# Refining a minibinder against Microviridae VP5

The target is VP5 from an unclassified member of the Microviridae.

Target sequence: MTLEIYAIKDELAGTFGNLMIMNPKVVQRTFKWLTAETEKADCDDKRIYKMGIYDNETGQIQSQTPELVYNMEQEKKAMEEK

Starting binder sequence: ELKEVVEINGAAAFDLRSSSKDVRRFIASARFEDGSVHLVKAKYENGKFSVEKILEPLDDFNDVVFSYPELN

All structures and effects on binding here are computed, reflecting a prediction model's assessment of the interface rather than any measurement.

## Round 1: I27L+S67T

Binder I27, in strand 2, rests against target L34, while loop residue S67 has no lasting contact. The variant ranks higher and becomes the current lead. In a shifted pose, L27 reaches target W33 as well as L34, T67 meets target M20, and binder F66 forms a backbone hydrogen bond with target I21. Broader hydrophobic coverage probably helps, though neither substitution is tested alone.

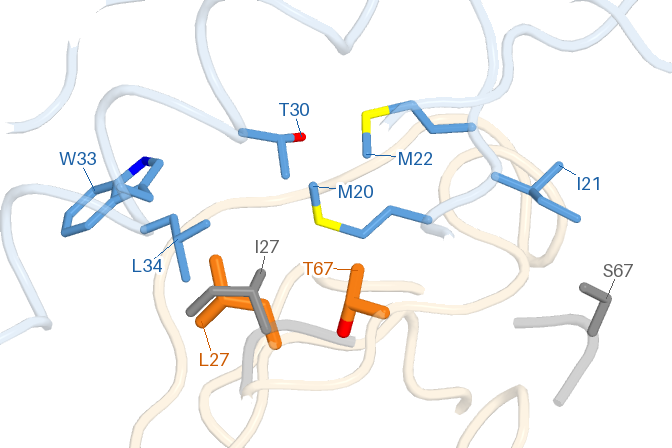
I27L+S67T near target M20, W33 and L34, with old side chains gray, new ones orange and target residues blue. These views use one predicted model apiece and draw its polar contacts as dashes; the description keeps to bonds found in a majority of the models.

## Round 2: L39E+E56L+D59L+Y68F

Binder L39 (strand 3) and E56 (strand 4) touch target W33, and E56 forms a salt bridge with target R29. In the loop, D59 pairs with target K25 and Y68 contacts target N18. This combination ranks far lower and is dropped. No reliable pose emerges, plausibly because two salt bridges are removed while a charge arrives beside an aromatic ring.

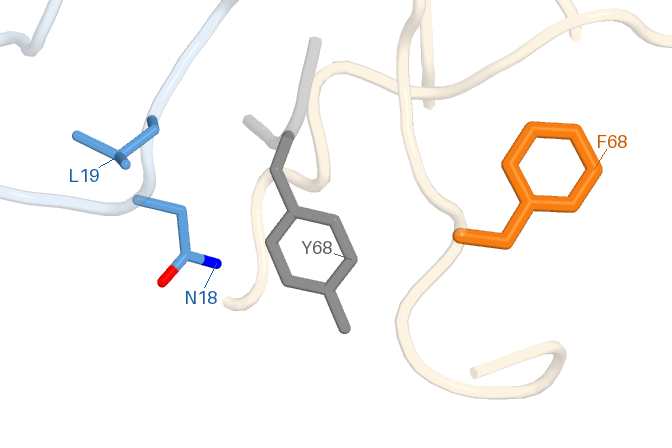
Y68F beside target N18 and L19, with the variant overlaid on the earlier pose.

## Round 3: D15E+E56Q

Binder loop residue D15 has no steady partner, whereas E56 engages target R29 and W33. The pair ranks lower, so the current lead stays. The pose moves, and neutral Q56 loses the salt bridge but hydrogen-bonds to target T30. Binder L27 and L39 both leave target W33, which may account for the decline.

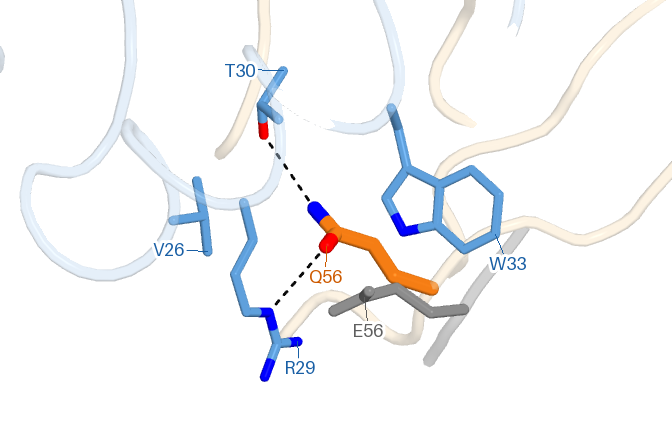
E56Q among target V26, R29, T30 and W33.

## Round 4: I8P+S20D

Neither binder I8, in strand 1, nor S20, in a loop, consistently touches the target. The result ranks lower and is set aside. The new residues make no contacts either, but the binder shifts and F66 loses its backbone bond to target I21. Proline lacks an amide hydrogen and may distort the strand.

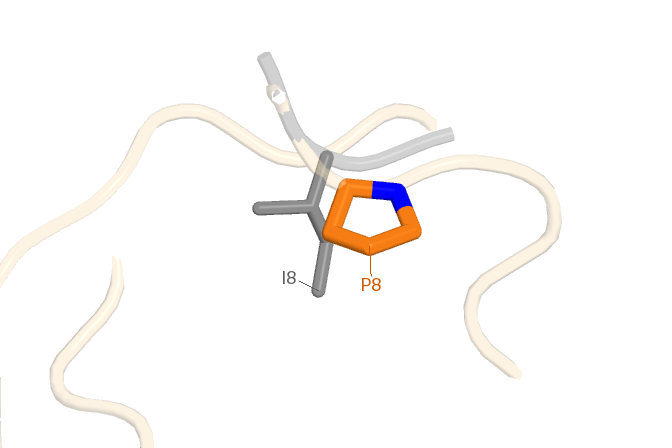
Binder I8P, with no target residue close enough to show.

## Round 5: E56Q+P69Q

Binder E56, the partner of target R29 and W33, changes alongside P69, a loop residue without stable contacts. Ranking higher, this design takes over as the current lead. The pose adjusts, Q56 lies against target R29, and Q69 contacts target N18 and hydrogen-bonds to its backbone. That bond, which proline cannot donate, may outweigh the lost salt bridge.

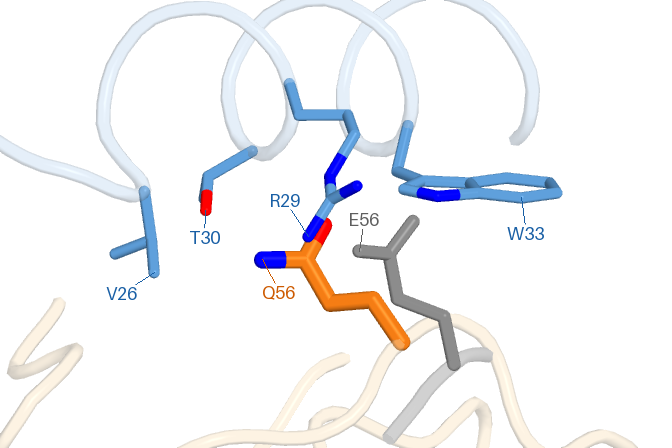
E56Q shown with target R29, T30 and W33.

## Round 6: N46D+Y68N

Both binder positions sit in loops: N46 has no regular contact, and the Y68 backbone hydrogen-bonds to target N18. The variant ranks far lower and is discarded. N68 only grazes target N18, and although binder T67 gains a backbone bond to target L19, F66 comes away from target M22 and T30. That lost packing could be the cost, but its cause is not isolated.

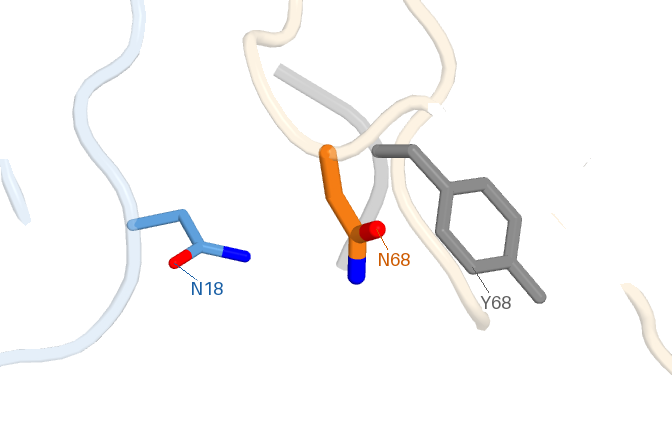
Y68N next to target N18.

## Round 7: D15E+S19D

Binder loop residues D15 and S19 both lack steady target contacts. Together the substitutions rank higher, and both are kept. Neither new side chain engages the target, but nearby binder R17 now meets target E39, and binder L71 reaches target M72. Any benefit seems indirect, perhaps through the shape of the loop.

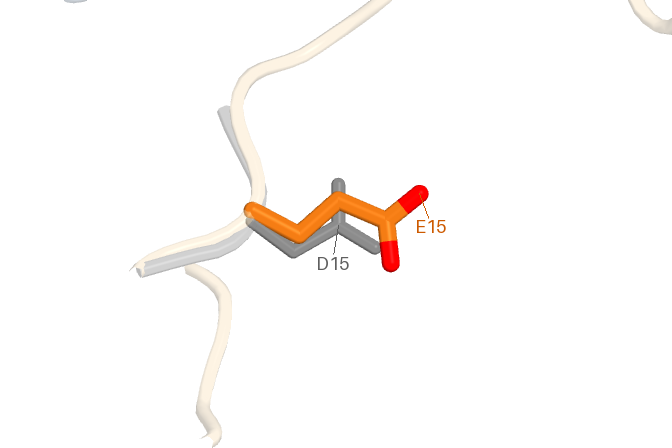
Binder D15E, with no target residue in range.

## Round 8: S29P+Y68N+E70R+L71M

Binder S29 (strand 2) and E70 (loop) have no lasting partners. The Y68 backbone bonds to target N18, and loop residue L71 nestles among target I8, D42, K46 and M72. This set ranks higher and becomes the current lead. M71 keeps leucine's neighbors and N68 only brushes target N18, so the contacts do not explain the gain. Flexible methionine may fit more comfortably, and tyrosine at 68 is evidently dispensable here.

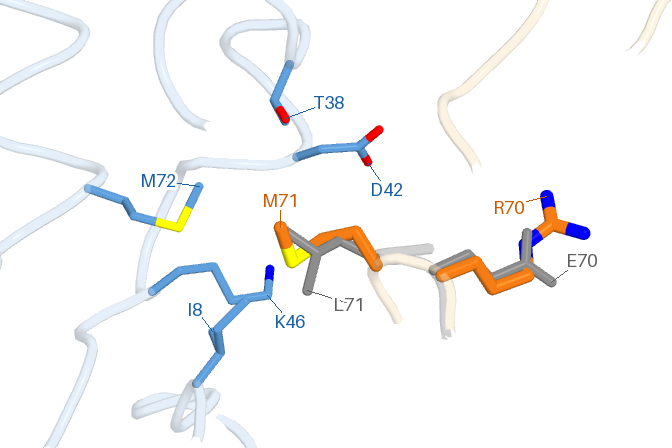
L71M and E70R with target I8, D42, K46 and M72.

## Round 9: F14E+D63Y+T67Y+N72D

All four binder positions lie in loops. F14 covers target I8 and L34, D63 hydrogen-bonds to target N23, T67 bonds to target N18 and L19, and N72 skims target K46. The design ranks far lower and goes no further. It cannot be placed on the target with confidence. A charge facing hydrophobic residues and the loss of aspartate at 63 are both plausible causes.

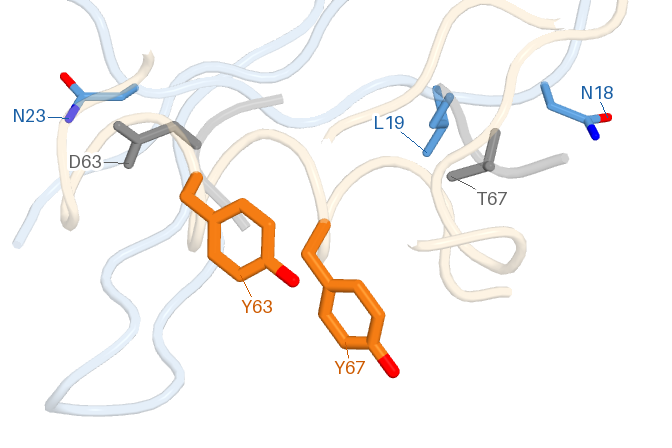
D63Y and T67Y near target N18, L19 and N23, with the variant superimposed on the earlier pose.

## Round 10: K41F+D63Y

Binder K41, in strand 3, forms a salt bridge with target E37, while D63 holds target N23 through both backbone and side chain. The pair ranks far lower, leaving the current lead in place. The predicted pose is uncertain, possibly because bulky rings cannot reproduce these polar pairings.

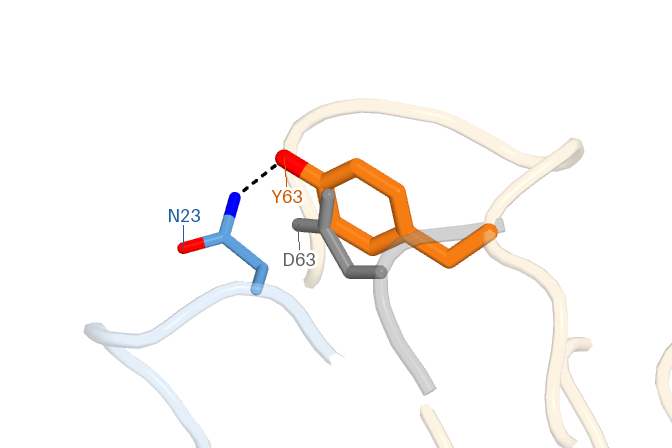
D63Y beside target N23.

## Round 11: L39N+L58D

Binder L39 makes only glancing contact with target T30, and loop residue L58 leans on target V26. The ranking falls far lower, and neither substitution is retained. No dependable binding arrangement is found. Polar replacements may spoil the hydrophobic contact with target V26 or unsettle the binder's own fold.

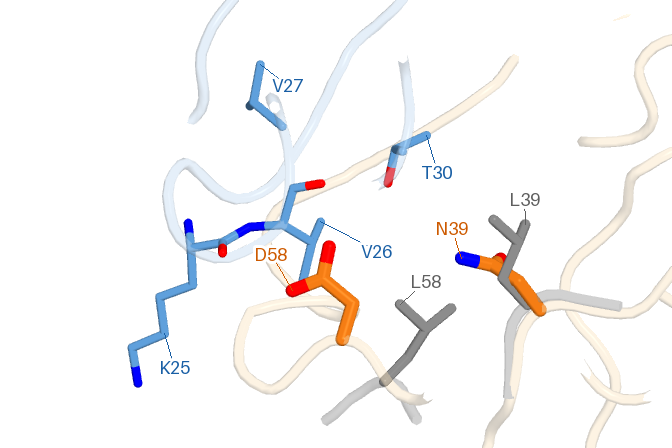
L58D and L39N near target V26 and T30, with the variant placed on the earlier pose.

## Round 12: V64I+F66I

In the binder's C-terminal loop, V64 touches target T30 and F66 spans target M20, M22 and T30. This variant ranks far lower and is rejected. I64 adds a contact with target M22, but I66 merely brushes target L19, M20 and I21. Branched isoleucine probably cannot cover the surface that the flat ring does.

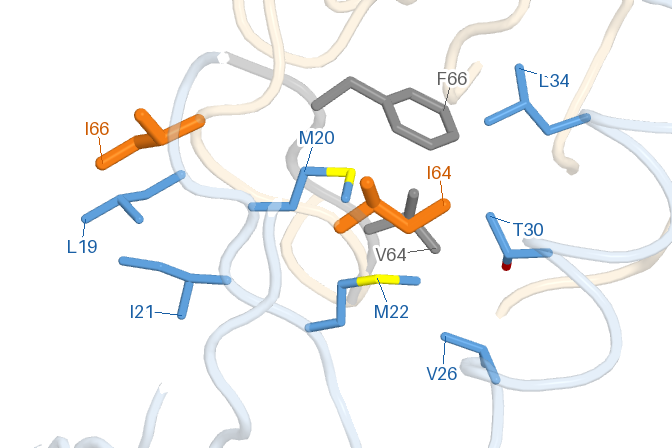
V64I+F66I with target M20, I21, M22 and T30.

## Round 13: N9R+Q56E

Binder loop residue N9 has no steady contact, and Q56 rests against target R29. The pair ranks lower than the current lead, which stands. E56 regains its salt bridge to target R29 and hydrogen bond to target W33, but the binder's L55 backbone loses its own bond to that tryptophan. The exchange may be unfavorable, although N9R could also contribute.

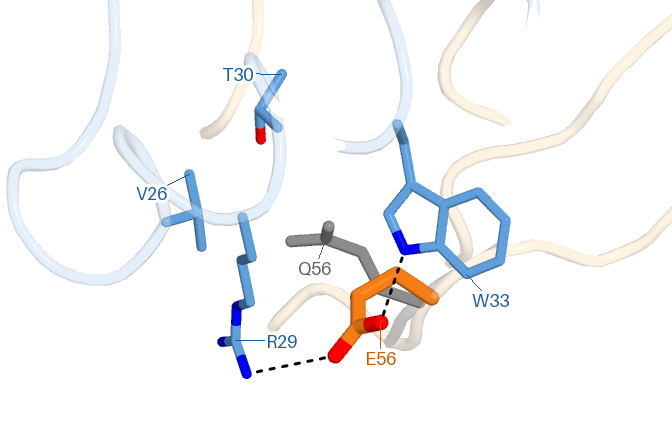
Q56E near target R29 and W33.

## Round 14: D63Y+F66Y

Binder D63 bonds to target N23, and F66 sits over target M20, M22 and T30. With both replaced, the design ranks far lower and is abandoned. Like the other D63Y variants, it yields no trustworthy pose. This points to tyrosine at 63, though a hydroxyl at 66 may also suit the methionines poorly.

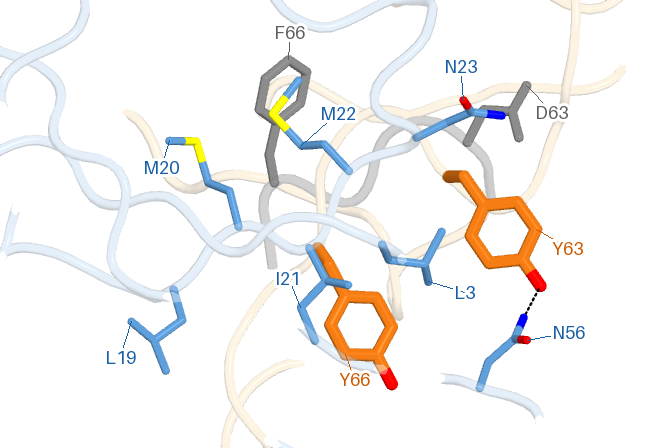
D63Y+F66Y alongside target M20, I21, M22 and N23.

## Round 15: Q56E+M71L

Binder Q56 contacts target R29, while M71 lies among target I8, D42, K46 and M72. Restoring both starting residues ranks lower, so the current lead is unchanged. L71 keeps the same partners, and E56 recovers its salt bridge as binder L55 again loses its bond to target W33. That exchange or a subtler difference in fit at 71 could be responsible.

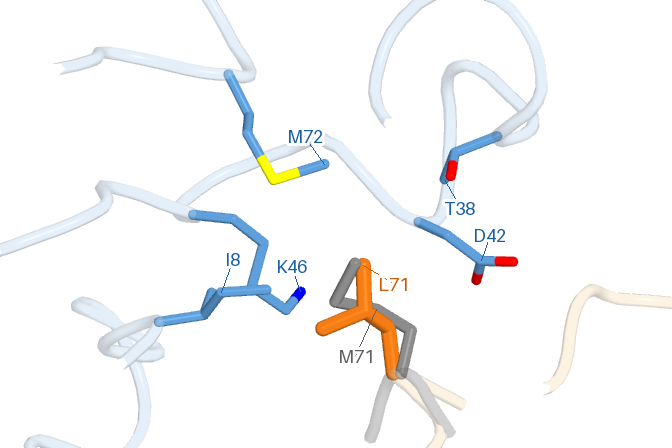
M71L amid target I8, D42, K46 and M72.

## Round 16: N68S+Q69L

Binder N68 hardly reaches target N18, whereas Q69 presses against it and bonds to its backbone. The result ranks far lower and is not carried forward. S68 gains a backbone bond to target L19, but L69 has no stable contact, and binder M71 leaves target I8, D42 and K46. The glutamine amide likely helps pin down the binder's tail.

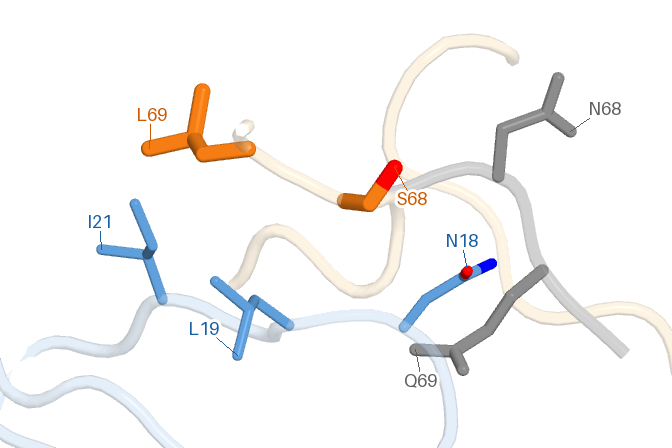
Q69L and N68S near target N18, L19 and I21, with the old binder overlaid on the new pose.

## Round 17: A12S+F26Y+Q56E+M71L

Binder A12 (loop) and F26 (strand 2) lack regular contacts, Q56 meets target R29, and M71 touches target I8, D42, K46 and M72. The combination ranks lower and is dropped. S12 and Y26 add no contacts, and L71 keeps methionine's neighbors. E56's salt bridge again comes with the loss of the bond between binder L55 and target W33, consistent with an unfavorable exchange.

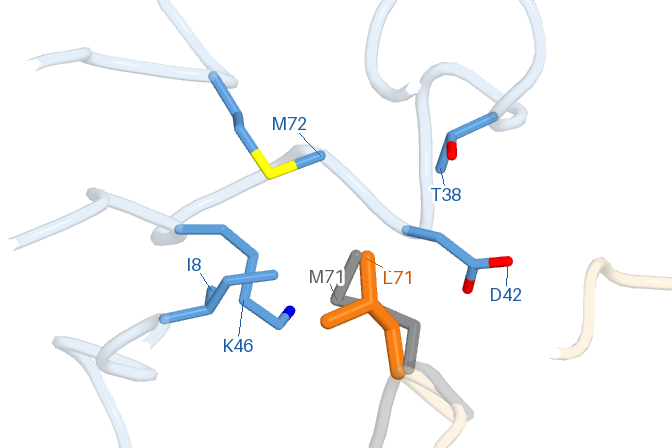
M71L with target I8, T38, D42, K46 and M72.

## The final design

The best design is the round 8 lead, whose confidently predicted interface ranks far higher than the start. It carries D15E+S19D+I27L+S29P+E56Q+S67T+Y68N+P69Q+E70R+L71M.

Final binder sequence: ELKEVVEINGAAAFELRSDSKDVRRFLAPARFEDGSVHLVKAKYENGKFSVEKILQPLDDFNDVVFTNQRMN

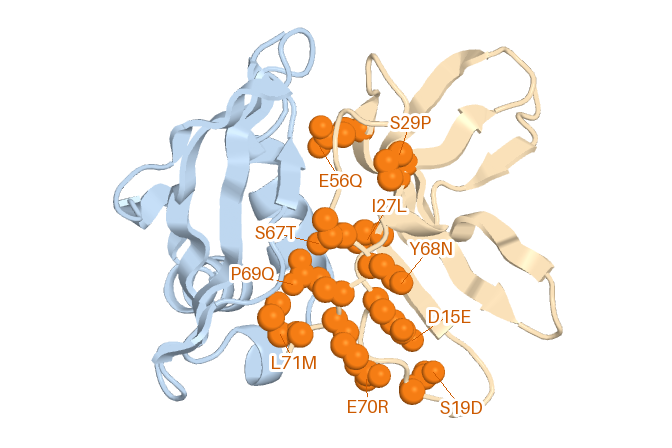
The final complex, with the target pale blue, the binder pale orange and side chains that differ from the start as orange spheres.

## What this target wants from a binder

Every round combines substitutions, so preferences at single positions are inferences. The predictions favor a binder tail running along target N18 to N23, held by hydrogen bonds from binder positions 63, 65, 67 and 69. They favor aspartate at 63, phenylalanine at 66 over target M20 and M22, and glutamine at 69. Position 71 suits a hydrophobic side chain, perhaps methionine, near target I8 and M72.

Along the target's helix and its flanks, the predictions favor hydrophobic binder residues: F14 and L27 against target L34, L55 against target W33, and L58 against target V26. Complementary charges border these, with binder K41 and K53 meeting target E37, binder D59 meeting target K25, and binder R17 meeting target D42. In the later designs, neutral glutamine at 56 appears preferable to glutamate, despite giving up a salt bridge.

The predictions disfavor combinations that put charged or polar residues at binder 14, 39 or 58, tyrosine at 63, isoleucine at 66 or leucine at 69.